# Designing a nanobody against a bacterial methylase

Our target is a bacterial S-methylmethionine-dependent homocysteine/selenocysteine methylase.

Target sequence: MPALMYAGIVGPRGDAYETNHTITAEEAEEYHGEQLATLARAQVDLVEAMTFNSVPEVIGLSRAAARAGLPLSVSFTLDNSMSRLVSGPTLKDAIETVDGQTGDDRPAFYGINCSHPLEFMPAIEPGAWFERVRCLRPNAAMMDKISLCTLGHLEMGDPAGLGELMGGLARQYPHIDMWGGCCGTWETHLDEIARNVRQASAVDA

Starting nanobody, numbered sequentially along the chain: EVQLVESGGGLVQTGDSLRLSCAASGSISNVISLAWFRQAPGKQRELVARVLDSGRKVYADFAKVRFTISRDTAKQTVYLQMSSLRPEDTAVYYCAVLTISGRYWGQGTQVTVSS

Every structure and outcome here is a computed prediction, and none has been measured in an experiment.

## Step 1: p.Asn30Gln

We begin in the binder's CDR1 loop with p.Asn30Gln, and predicted binding stays about the same. Asn30 hydrogen-bonds to the target's Arg134 and Asp177, whereas glutamine, one carbon longer, only grazes them. Losing those bonds costs so little that they probably contribute little. The starting design remains our baseline.

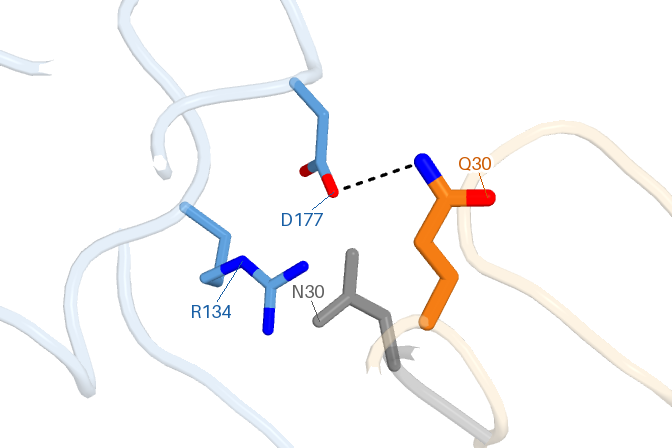
The p.Asn30Gln mutation, with the old side chain in gray, the new one in orange, and target residues Arg134 and Asp177 in blue. Here and below, any dashes link polar atoms that lie close in one sampled model; some don't hold up in repeat predictions, and the text doesn't count them.

## Step 2: p.Arg103Leu

In CDR3, p.Arg103Leu comes out level in the prediction. Arginine forms a salt bridge with the target's Asp45. Leucine gives that up, but rests against target Met5 and makes a backbone-to-backbone hydrogen bond with target Ala3. The gains and losses may simply cancel, and we keep the baseline.

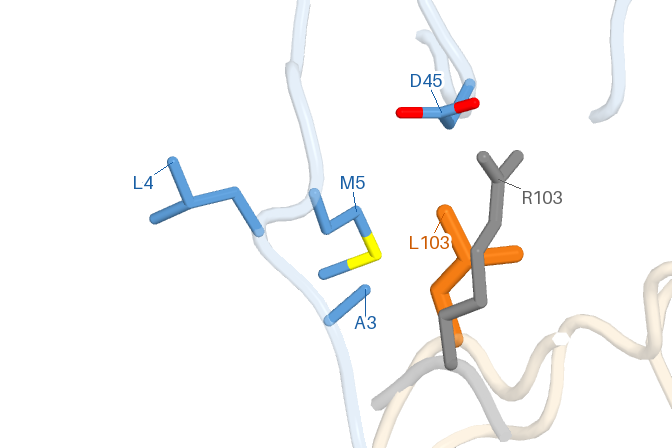
The p.Arg103Leu mutation beside target residues Ala3, Leu4, Met5 and Asp45.

## Step 3: p.Ile32Phe

Back in CDR1, we try p.Ile32Phe, and predicted binding is far weaker. Ile32 nestles against a hydrophobic patch made of the target's Pro71, Ala108 and Phe109. With phenylalanine, the binder cannot be placed reliably, so we have no new contacts to inspect. A reasonable guess is that the rigid ring is too bulky for this spot. Isoleucine stays.

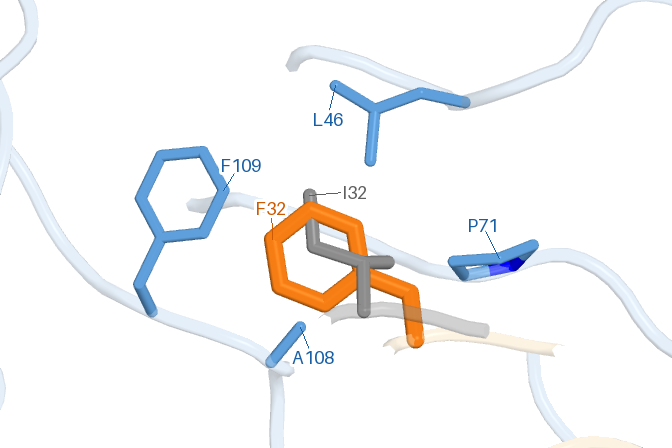
A view of p.Ile32Phe with target residues Leu46, Pro71, Ala108 and Phe109.

## Step 4: p.Leu52Ile

The CDR2 mutation p.Leu52Ile leaves computed binding essentially unchanged. Leucine lies against the target's Pro71, while isoleucine, which branches closer to the backbone, just brushes that proline and neighboring Leu70. The looser contact carries no clear penalty or benefit, so the baseline stands.

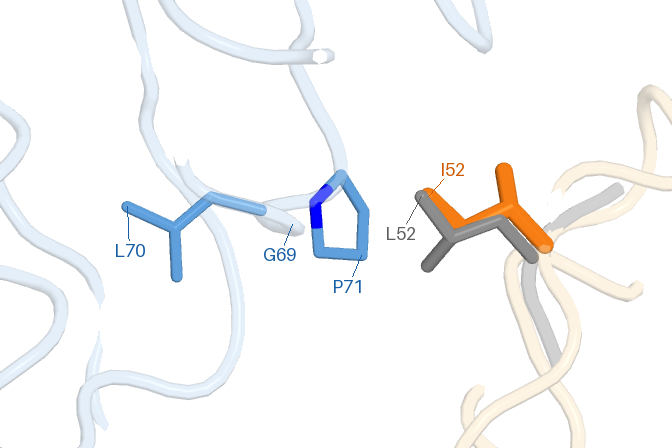
The p.Leu52Ile mutation near target residues Gly69, Leu70 and Pro71.

## Step 5: p.Leu98Tyr

With p.Leu98Tyr in CDR3, computed binding goes down sharply. Leu98 sits against the target's Met5 and Asp45, and the tyrosine variant yields no trustworthy model of the complex. As at binder position 32, we might infer that a space suited to an aliphatic side chain cannot take an aromatic ring. We keep leucine.

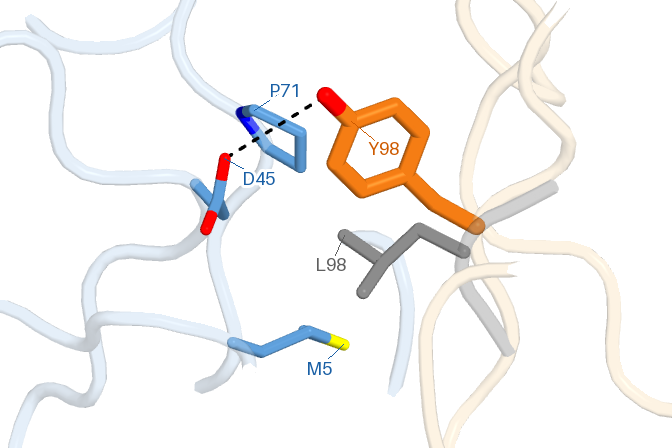
A close-up of p.Leu98Tyr with target residues Met5, Asp45 and Pro71.

## Step 6: p.Ile100Arg

Two residues along CDR3 comes p.Ile100Arg, and predicted binding is far stronger. Isoleucine touches the target's Phe109, Arg134, Asp177 and Met178. Arginine preserves all of that packing and adds a salt bridge to Asp177.

Notice what is traded. The new positive charge lies near the target's own Arg134, binder Asn30 loses its hydrogen bonds, and binder Ile32 loses touch with target Ala108. A long side chain that can both pack and pair with the aspartate apparently outweighs all this. The design becomes our baseline.

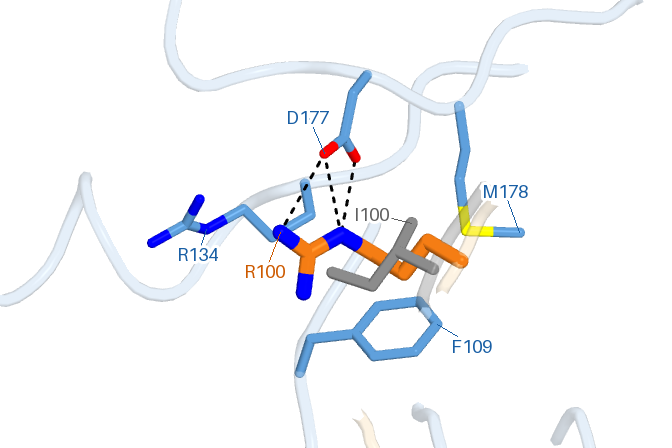
The p.Ile100Arg mutation among target residues Phe109, Arg134, Asp177 and Met178.

## Step 7: p.Val58Phe

In CDR2, p.Val58Phe comes out ahead in the prediction. Valine reaches only the target's Gly69, while phenylalanine covers Ala68 as well. Elsewhere, binder Leu98 picks up a contact with target Pro71. Alanine and glycine are small, so they plausibly leave an open surface on which a ring can lie. We carry Phe58 forward.

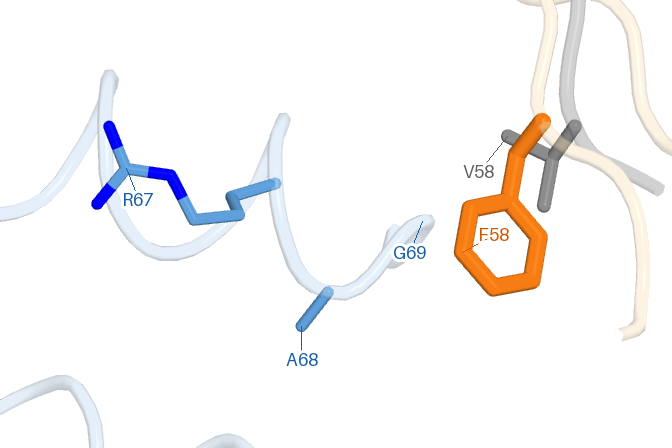
A view of p.Val58Phe with target residues Arg67, Ala68 and Gly69.

## Step 8: p.Arg103Pro

We return to CDR3 for p.Arg103Pro, which is expected to hurt binding. In the current baseline, Arg103 has both the salt bridge to target Asp45 and a backbone hydrogen bond to target Ala3. Proline has neither and leans on target Met5 instead. The binder's Leu98 and Tyr104 also part from target Pro71 and Pro2, respectively, and new contacts elsewhere do not compensate.

Remember that leucine, on the earlier baseline, does without the salt bridge at no clear cost. The likelier trouble is therefore proline's backbone, which is constrained and has no amide hydrogen to donate. Arg103 stays.

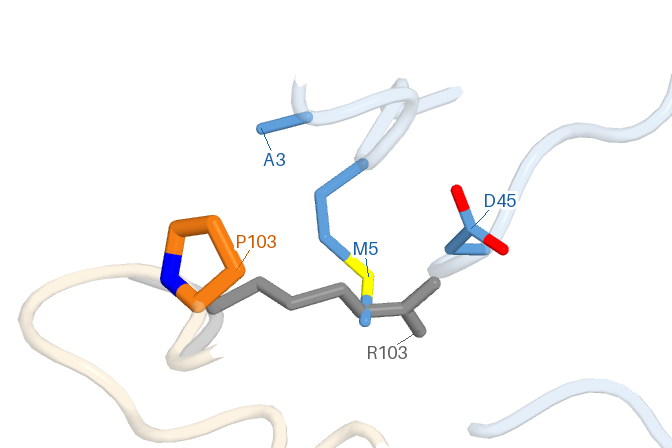
The p.Arg103Pro mutation beside target residues Ala3, Met5 and Asp45.

## Step 9: p.Asn30Asp

Next is p.Asn30Asp in CDR1, and the prediction hardly moves. By now Asn30 only skims the target's Asp177, and aspartate puts a second negative charge near it. We might expect repulsion, but this position seems too loosely engaged for that to matter. The baseline is unchanged.

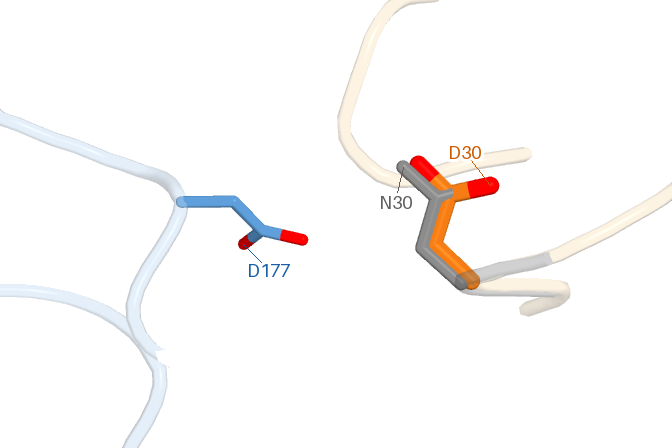
A close-up of p.Asn30Asp with target residue Asp177.

## Step 10: p.Leu52Met

With p.Leu52Met in CDR2, computed binding goes up. Both side chains rest on the target's Pro71, and the visible difference is that binder Ile32 regains its contact with target Ala108. Flexible, unbranched methionine may settle here more comfortably than leucine or isoleucine, though the contacts explain this only partly. Met52 joins Arg100 and Phe58 in the baseline.

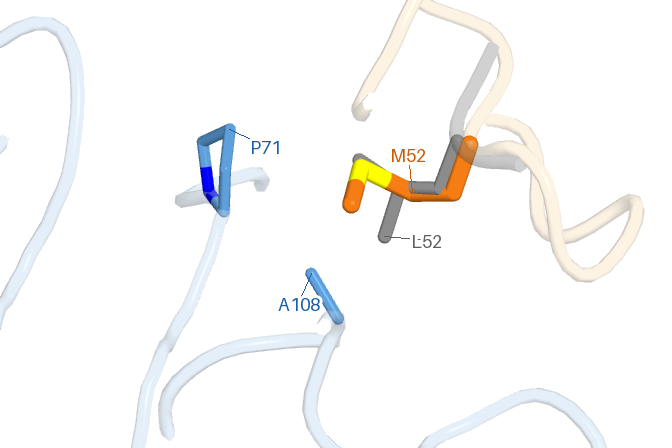
The p.Leu52Met mutation near target residues Pro71 and Ala108.

## Step 11: p.Arg100Val

The CDR3 mutation p.Arg100Val is far inferior by the score. Valine still touches the target's Phe109, Asp177 and Met178, but it forms no salt bridge and no longer reaches Arg134. Binder Asn30 recovers a hydrogen bond to that target arginine without rescuing the design. With isoleucine and valine both well behind, hydrophobic packing alone appears insufficient here. We retain Arg100.

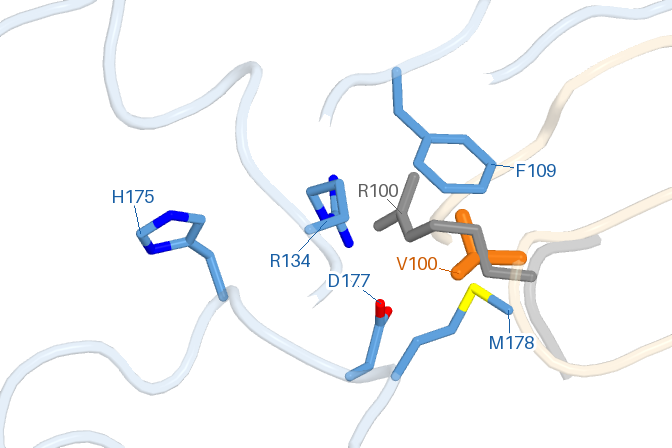
A view of p.Arg100Val with target residues Phe109, Arg134, His175, Asp177 and Met178.

## Step 12: p.Arg103His

Staying in CDR3, p.Arg103His roughly ties with the baseline in predicted binding. Histidine keeps the backbone bond to target Ala3 and still lies against target Asp45, with a hydrogen bond replacing the salt bridge. Once again, a full positive charge looks optional at this position. The mutation is not carried forward.

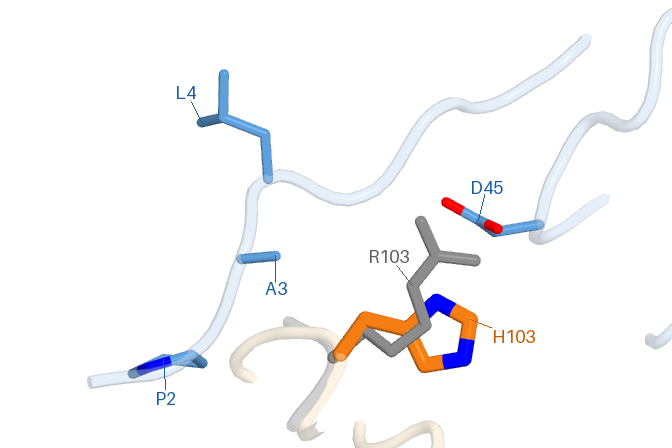
The p.Arg103His mutation beside target residues Pro2, Ala3, Leu4 and Asp45.

## Step 13: p.Arg56Ala

In CDR2, p.Arg56Ala makes little difference to computed binding. Arginine hydrogen-bonds to the backbone of target Ala66, touches Ala66 and Asp104, and forms a salt bridge with target Asp105. Alanine retains only the Asp104 contact, while binder Arg45 gains a backbone hydrogen bond to target Gln43.

The contacts alone do not explain why so much can go. Perhaps arginine's polar interactions barely repay the cost of shedding water. The baseline keeps Arg56.

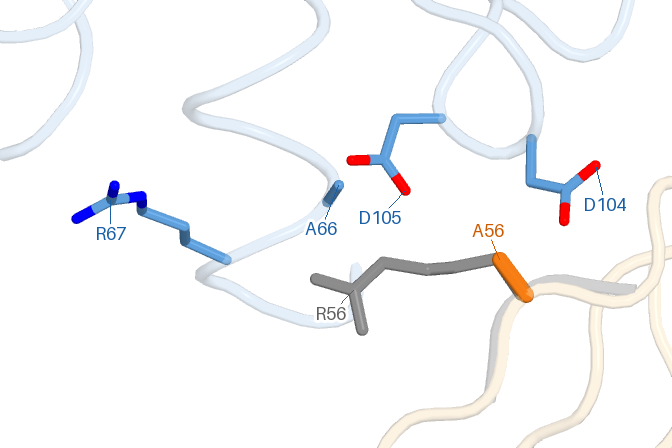
A close-up of p.Arg56Ala with target residues Ala66, Arg67, Asp104 and Asp105.

## Step 14: p.Phe58Tyr

Also in CDR2, p.Phe58Tyr is expected neither to help nor to hurt appreciably. Both rings cover the target's Ala68 and Gly69, and the added hydroxyl finds no new partner. That fits the idea that the ring itself is what counts. We stay with phenylalanine.

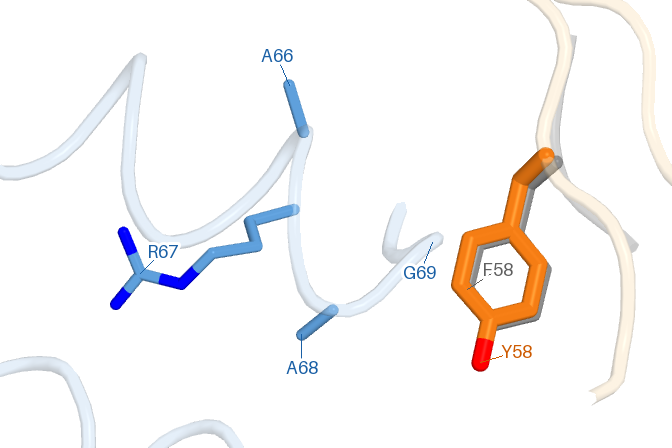
The p.Phe58Tyr mutation near target residues Ala66, Arg67, Ala68 and Gly69.

## Step 15: p.Tyr104Phe

For p.Tyr104Phe in CDR3, predicted binding holds steady. The ring's contact shifts from the target's Pro2 to Ala3, and binder Arg103 loses its backbone bond to Ala3. This refines our reading of step 8: that bond can go without clear harm, so proline's effect on the shape of the loop may matter more. Tyr104 stays.

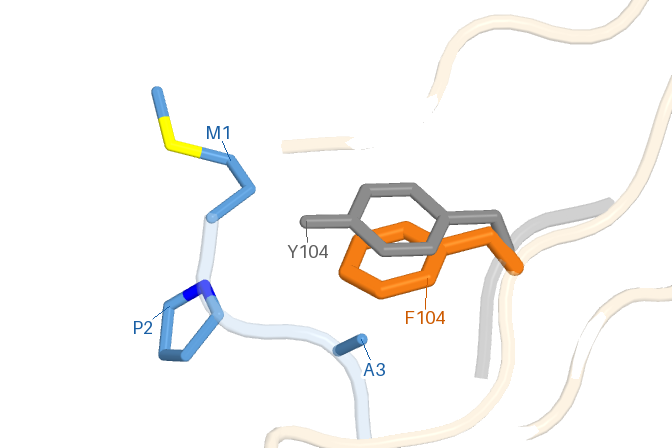
A view of p.Tyr104Phe with target residues Met1, Pro2 and Ala3.

## The resulting design

The best design overall carries p.Leu52Met/p.Val58Phe/p.Ile100Arg. It comes out far ahead of the starting nanobody in the prediction, and its interface is modelled with confidence.

Final sequence: EVQLVESGGGLVQTGDSLRLSCAASGSISNVISLAWFRQAPGKQRELVARVMDSGRKFYADFAKVRFTISRDTAKQTVYLQMSSLRPEDTAVYYCAVLTRSGRYWGQGTQVTVSS

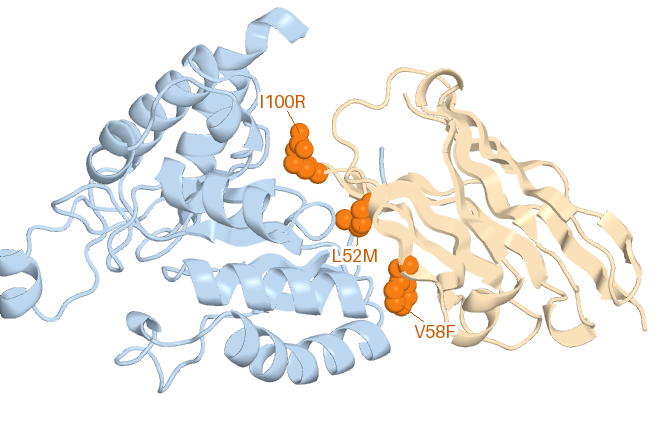
The whole final complex, with the target in pale blue, the binder in pale orange, and the side chains that differ from the start as orange spheres.

## What this target wants from a binder

Above all, the predictions favor arginine at binder position 100, where it can lie along the target's Phe109 and Met178 while pairing with Asp177. They also favor aliphatic side chains around target Pro71: isoleucine at binder position 32, methionine at 52 and leucine at 98. At binder position 58 they prefer an aromatic ring, phenylalanine or tyrosine, spread over the target's Ala68 and Gly69.

The binder's Asn30, Arg56, Arg103 and Tyr104 each tolerate at least one replacement, so a hydrogen bond or salt bridge in a model need not be carrying the interface. What the predictions advise against in the binder is phenylalanine at 32, tyrosine at 98, proline at 103, and a short, branched hydrophobic side chain at 100.